Substitutions in a minibinder against a Euzebya PRC-barrel domain-containing protein

Target sequence (PRC-barrel domain-containing protein from Euzebya, possibly a single domain of it): MTEDTRLLRHASEVTGQPVVTLRGEDVAQVRDVVFTPEGSVEGFTLAGRGLFSGPKKEWLPWSGVHGFGPDAIMIDSAERLVAQEKAQKKAVKGDVTGDEVLTRSGKVIGQVVDAVLRLEPDGELDVVGYEVEPPDGGDVRFVPLPDTLAVNEGRLMVPDEALDFISKDLSGFGASVDTFRAMLQGGAGGASS

Starting binder sequence: GKEEKRAFYNAIYERVTYLLKLARRHVKTTGDPELLKRYEKKRAQLEADLAELERAMAENEAQ

Modelled complex:
């Protein structure tokens, strides 16, 4: 319907993106997307430029991002990179790859193979869905997430209603997420217009 | 040494091949033409990275 949902990105597509200052200095590349326990993006671990460059000691918190572009992550200056050893101790790692997704009624949907990110109008980078591989080896599916999903103990619990909004691809998935989330806020089903 | 380089290259190999598997899947599964262009670019870059890595691994084994 609207063009404002076109900012969907796979988390794995962000890996390797250059980190560039507003003066054009190419200072790092994304190594991993770091998630909070609540399933939002906290920031990025970094590597040096080049295939054989190893991890950097610094990481990039989301608060340091000037712009989350299609071809680069823009920062004001290299000072936005923060010492990783302190951030590692404070950062909550939300590595959900391989986690099992279940409904609250106990139906296994599958295992997470990637996350779907959306840059929201308020400037936050939200995890709006998971790409999930079904347990029987079928084609992957895209599972929408509620606003307040918590990631616990290697398992991801979604409301049973998510089953009605699973998609085969990302075409229209942003709208499906929005409809799913609105339905959950509306409660009781069968609401009248 | 050779063994340390081998372990380093193997770790990169696992990462690159995993990301390439996902990029190839994303090319097949996206319905959005603008996203498709980005995923094809990502797939092509990862294929180039893998080729470069394989050459480095072969050179290390030949030393």
């Amino acid at each position: 319907m609207t063009e404002d949902t076109r900012l969907l990105r796979h988390a794995s597509e962000v890996t390797g993106q250059p980190v560039v200052t507003l003066r054009g200095e190419d200072v790092a590349q994304v190594r991993d997307v770091v998630f909070t326990p609540e399933g939002s993006v906290e920031g990025f671990t970094l590597a040096g430029r080049g295939l054989f460059s190893g991890p950097k000691k610094e990481w990039l918190p989301w608060s340091g991002v000037h712009g989350f572009g299609p071809d680069a992550i823009m920062i004001d200056s290299a000072e936005r990179l923060v010492a990783q050893e302190k951030a590692q101790k404070k950062a909550v790692k939300g590595d959900v790859t391989g986690d099992e997704v279940l409904t609250r009624s106990g139906k296994v949907i599958g295992q997470v193979v990637d996350a779907v990110l959306r840059l929201e109008p308020d400037g936050e980078l939200d995890v709006v869905g998971y790409e999930v591989e079904p347990p029987d080896g079928g084609d992957v599916r895209f599972v929408p997430l509620p606003d307040t999903l918590a990631v616990n103990e290697g398992r991801l619990m979604v409301p049973d209603e998510a089953l009605d909004f699973i998609s085969k691809d990302l075409s229209g998935f942003g709208a499906s997420v929005d409809t799913f989330r609105a339905m959950l806020q509306g409660g009781a089903g069968g609401a009248s217009s | 040494g050779k063994e340390e380089k081998r372990a380093f290259y193997n770790a990169i190999y696992e990462r690159v091949t995993y990301l390439l598997k996902l990029a190839r899947r994303h090319v097949k599964t996206t319905g959005d033409p603008e996203l498709l262009k980005r995923y094809e670019k990502k797939r092509a870059q990862l294929e180039a990275d893998l080729a470069e890595l394989e050459r480095a691994m072969a050179e290390n084994e030949a030393q």

All structures and binding outcomes described here were computed, and none rests on an experimental measurement.

Trial 1. With L35->A and Y39->K, both in the binder's second helix, the modelled interaction became stronger. L35 had rested against target L8 and L170, whereas alanine made no lasting contact. Y39 had hydrogen-bonded to target H10 and lain against H10 and E13. Lysine kept the packing and exchanged the hydrogen bonding for a salt bridge with the acidic E13. Elsewhere, binder R25 gained contact with target E133, while binder H26 and R38 lost hydrogen bonds to target D114 and the L8 backbone, respectively. The contributions of the two substitutions could not be separated. This variant became the parent sequence.

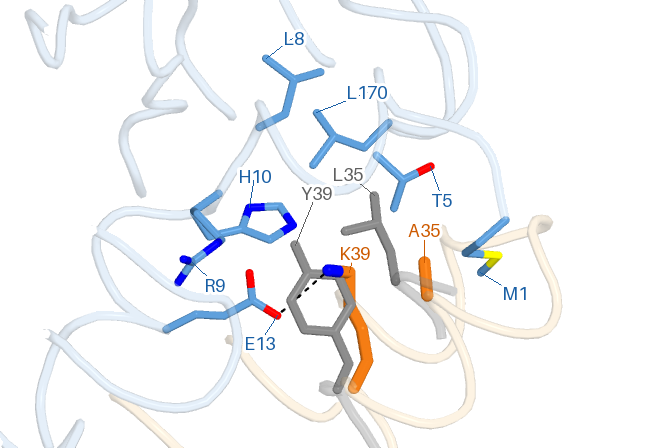
Y39->K and L35->A, with old side chains in gray, new ones in orange and target residues, including L8, H10, E13 and L170, in blue. Here and below, any dashes link polar atoms that lie close in one sampled model; only those that persist from model to model count as bonds in the text.

Trial 2. The pair L22->V and K39->R was predicted to bind worse. In the first helix, L22 had packed against target strand residues V113 and D114, which the shorter valine only grazed. Arginine retained the salt bridge with target E13 and hydrogen-bonded to H10, while binder L19 lost contact with target S12. Poorer packing around position 22, perhaps compounded by valine's low helix propensity, was a plausible cause, although an effect of arginine could not be excluded. Neither substitution was kept.

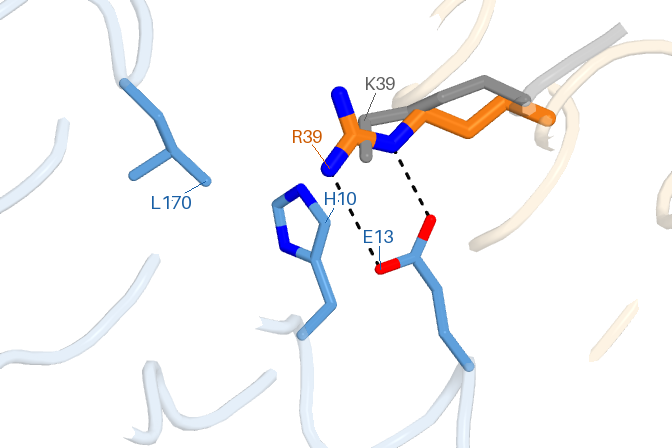
K39->R with target H10, E13 and L170.

Trial 3. E52->K, in the second helix, left predicted binding about the same. Glutamate had lain against L51 and F52 in a target loop, and lysine made only glancing contact with them. Neither this packing nor the sign of the charge appeared to matter much beside these nonpolar residues. The parent sequence was retained.

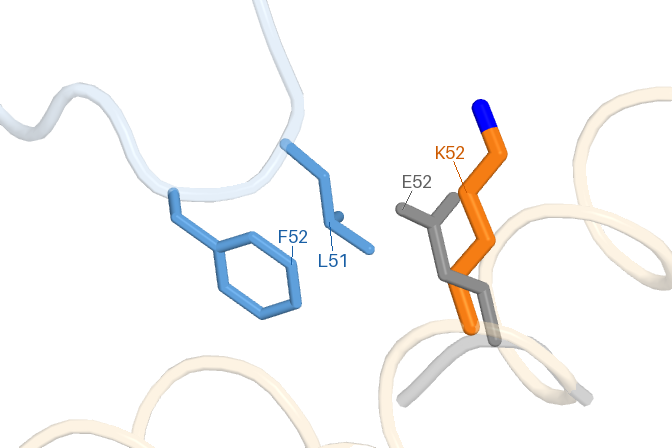
E52->K with target L51 and F52.

Trial 4. Predicted affinity increased with A11->E in the first helix and E54->L in the second. Neither position made steady contact with the target before or after, and binder T29 lost its contact with target D169, so the contacts in this model did not explain the gain. An effect on the binder's own helices or on longer-range electrostatics was possible. Both substitutions were carried forward.

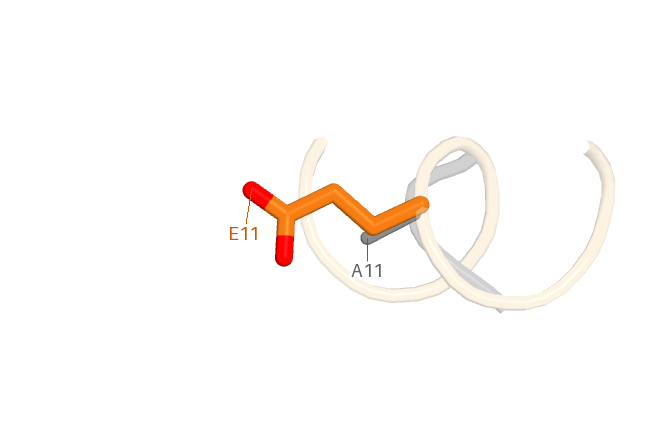
A11->E, with no target residue near enough to be drawn.

Trial 5. K39->Y, which restored the starting residue, came out ahead in the prediction. Tyrosine gave up lysine's salt bridge with target E13, but hydrogen-bonded to H10 and packed against both residues. Binder R38 now paired with E13 and regained its hydrogen bond to the target L8 backbone, and binder K41 formed a salt bridge with target D71. Tyrosine thus seemed to fit the H10 surface better while leaving E13 available to a neighboring arginine. This also suggested that lysine had not driven the gain in trial 1, although the background had since changed. The variant became the new parent sequence.

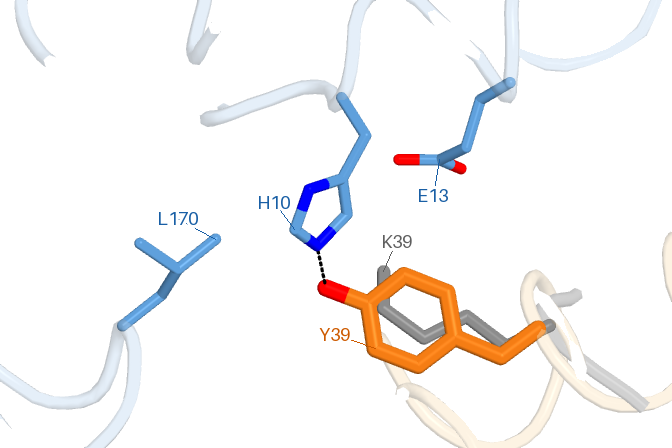
K39->Y with target H10, E13 and L170.

Trial 6. After K21->E, in the first helix, predicted binding was far weaker. Lysine had formed a salt bridge with target E133, whereas glutamate found no stable partner. Binder R25 also lost its pairing with E133, and a salt bridge between binder E11 and target R31, present in the current parent model, disappeared. A negative charge facing the acidic strand residues E131 and E133 was probably repelled, disturbing contacts along the helix. The substitution was discarded.

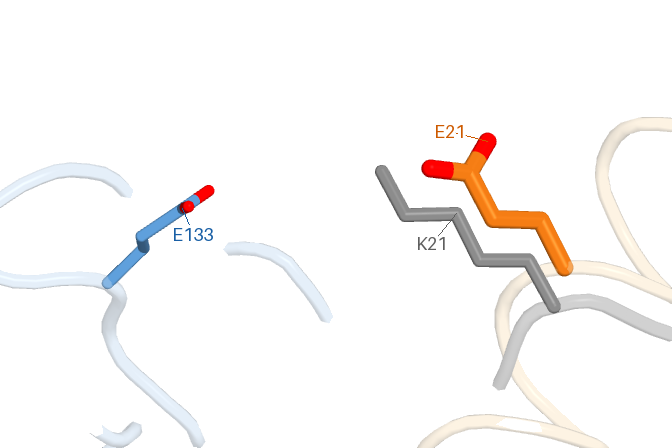
K21->E with target E133.

Trial 7. R15->W together with K21->H came out behind in the prediction. R15, in the first helix, had formed a salt bridge with target D32 and a hydrogen bond to the R31 backbone, despite lying near the like charge of R31. Tryptophan merely brushed target D32 and K93. H21 did not maintain the link to target E133, and binder R25 lost its salt bridge with E131. Both substitutions removed a positive charge opposite an acidic residue, so either could have contributed. The parent sequence was unchanged.

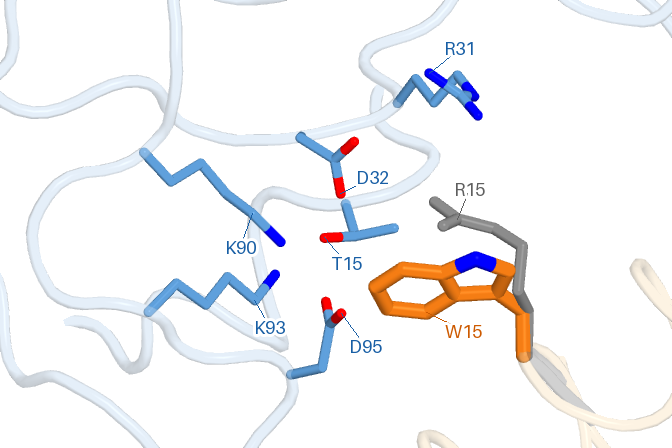
R15->W with nearby target residues including R31, D32 and K93.

Trial 8. With I12->L, in the first helix, predicted affinity was essentially unchanged. Leucine packed against target L51 and F52 as isoleucine had, although binder L53 lost contact with F52. This hydrophobic patch appeared to accept either isomer. Isoleucine was retained.

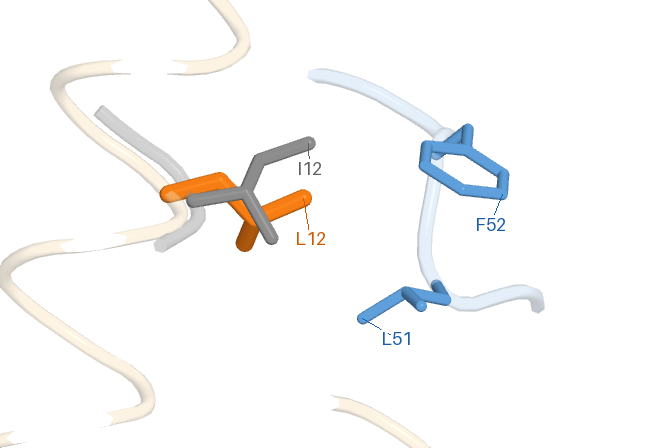
I12->L with target L51 and F52.

Trial 9. The modelled interaction became weaker with K21->P and E52->Q. The binder adopted a different pose, in which proline offered nothing in place of the salt bridge with target E133, and Q52 touched target F52 but no longer L51. Proline lacks both lysine's charge and the backbone NH needed within a helix. Since position 52 had tolerated lysine, proline was the likelier cause, though it was not tested alone. Neither substitution was adopted.

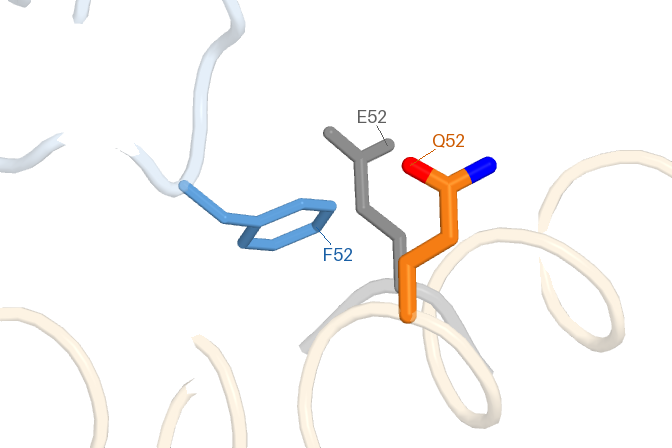
E52->Q with target F52, the old binder laid onto the new pose.

Trial 10. V16->A and G31->S made no appreciable difference to predicted binding. V16, in the first helix, had only skimmed target L51, and alanine made no persistent contact. In the loop between the binder's helices, serine turned glycine's marginal contact with target D169 into a hydrogen bond. Either both changes were minor or their effects offset each other. The parent sequence stayed as it was.

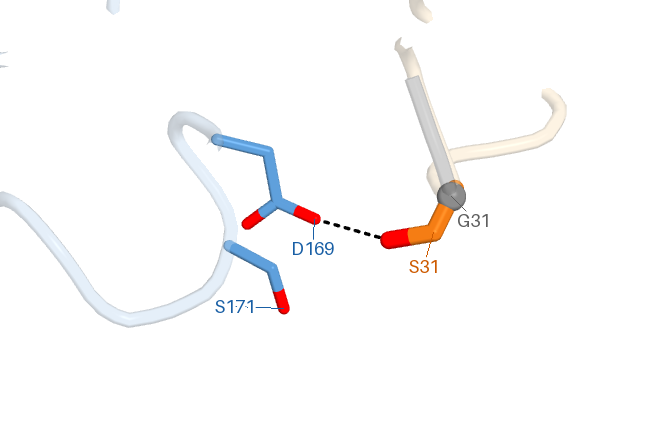
G31->S with target D169 and S171.

Trial 11. The variant carrying L19->M and L22->F, both in the first helix, was predicted to bind far worse. Methionine kept leucine's contact with target T15 but not with S12, which phenylalanine now reached in addition to V113 and D114. Binder R15 left target R31 and D32 for the S53 backbone, and binder Y18 lost its hydrogen bond to the target V113 backbone. New contacts, such as a hydrogen bond from binder H26 to target S12, did not make up for this. The bulkier ring may have shifted the helix away from its polar partners, but methionine's part was unresolved. Both leucines were kept.

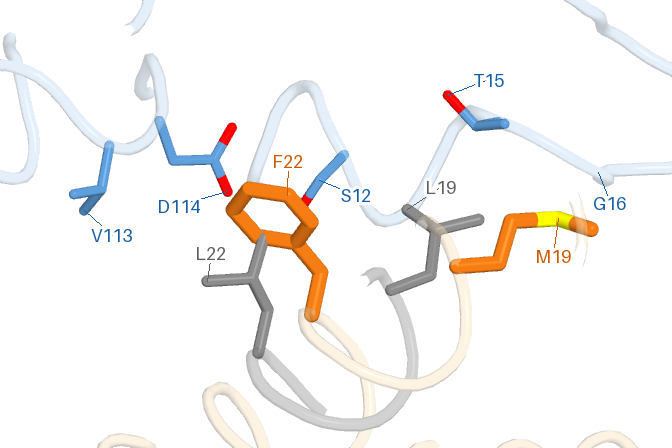
L22->F and L19->M with target S12, T15, G16, V113 and D114.

Trial 12. Predicted affinity decreased with R15->H. Histidine lay only loosely against target T15 and replaced neither the salt bridge with D32 nor the hydrogen bond to the R31 backbone. Binder E11 and K21 also lost their salt bridges with target R31 and E133, respectively. Consistent with the tryptophan variant, this single substitution suggested that the site called for arginine's reach and positive charge. It was not carried forward.

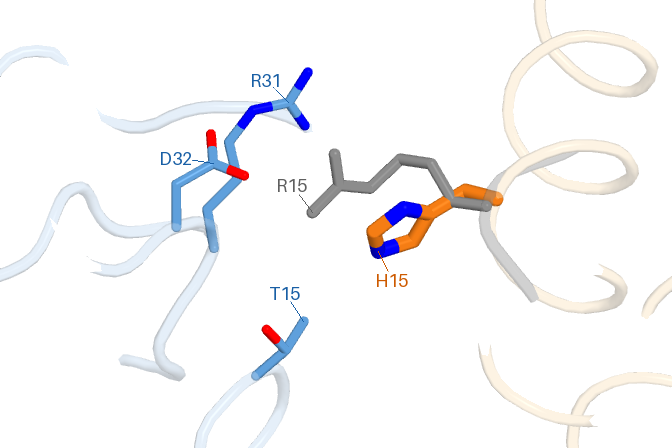
R15->H with target T15, R31 and D32.

Trial 13. F8->I and L19->Y, both in the first helix, came out about level in the prediction. Isoleucine lost phenylalanine's packing against target F52, while tyrosine preserved leucine's contacts with target S12 and T15. Position 19 therefore seemed to have room for a larger residue. The salt bridge between binder K21 and target E133 also disappeared, hinting that repulsion, beyond loss of that pairing, had mattered in trial 6. The parent sequence was retained.

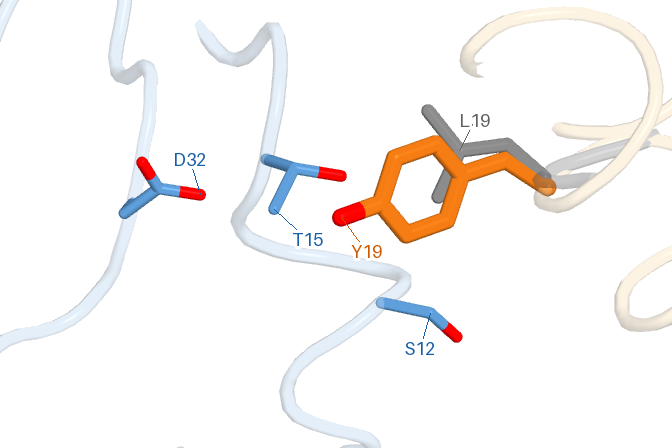
L19->Y with target S12, T15 and D32.

Trial 14. With F8->V and R38->Q, predicted binding was much weaker. The binder could not be placed with confidence, so its new contacts could not be interpreted. In the parent sequence, F8 had packed against target F52, and R38 had bonded to the target L8 backbone and paired with E13, despite the nearby positive R9. Glutamine is shorter than arginine and cannot form a salt bridge. The tolerance of isoleucine at position 8 pointed toward R38->Q as the cause, without establishing it. The variant was discarded.

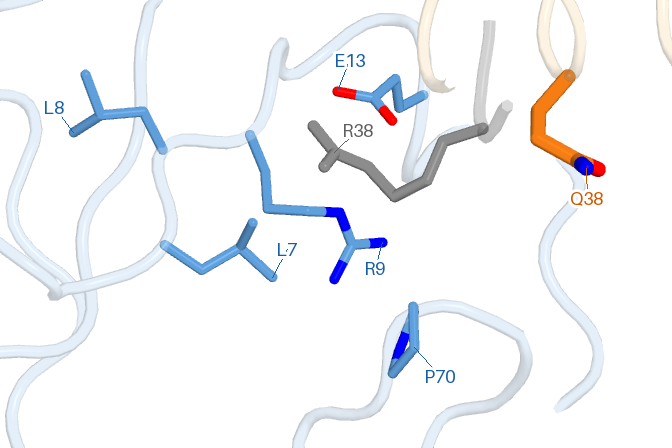
R38->Q with target residues including L8, R9 and E13, the variant laid onto the earlier design's pose.

Trial 15. F8->H had little effect on predicted affinity. Histidine preserved the packing against target F52 and added a hydrogen bond to its backbone. The backbone of binder G31 bonded to target D169, while binder K21 lost its salt bridge with target E133. A smaller, polar ring thus appeared acceptable here, without a net advantage. Phenylalanine was retained.

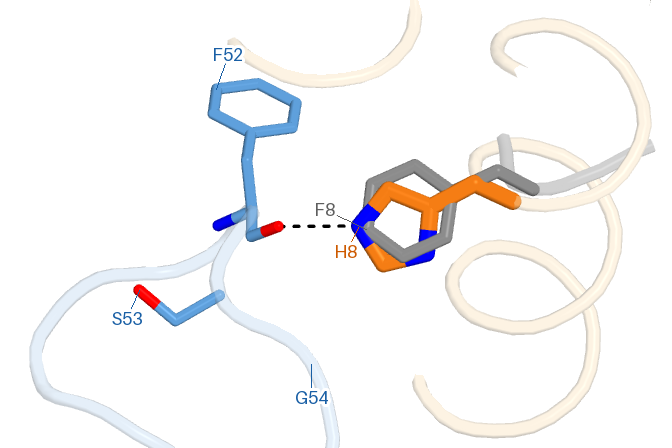
F8->H with target F52, S53 and G54.

The best design overall was the parent sequence established in trial 5: GKEEKRAFYNEIYERVTYLLKLARRHVKTTGDPEALKRYEKKRAQLEADLAELLRAMAENEAQ

It differed from the start by A11->E, L35->A and E54->L, with Y39 restored. It was predicted to bind far better than the starting design, and its interface was modelled with confidence.

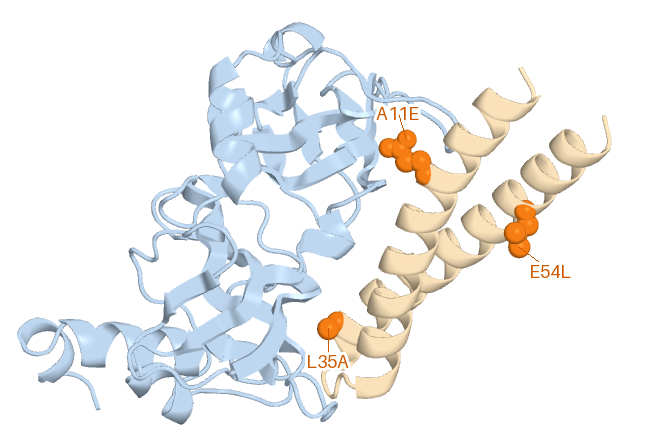
The final complex, with the target in pale blue, the binder in pale orange and side chains differing from the start as orange spheres.

Overall, the predictions favored long, positively charged binder side chains opposite the target's acidic residues: R15 at D32, K21 and R25 at E133 and E131, and probably R38 at E13. Tyrosine was preferred to lysine at binder position 39, against target H10 and E13. Leucine appeared to suit position 22, against target V113 and D114, since variants with a smaller or larger residue fared worse, though each carried another substitution. Binder Y18, H26, K41 and K42 supplied further polar contacts but were never varied. The hydrophobic patch at target L51 and F52 was more permissive, accepting isoleucine or leucine at binder position 12 and some variation at positions 8 and 52. A11->E, L35->A and E54->L were favored only in combinations, and of these only E11 touched the target in the final model, at R31. The predictions argued most clearly against an acidic residue at binder position 21 and the loss of arginine at position 15, and more tentatively against proline within the first helix, a change of size at position 22 and removal of the charge at position 38.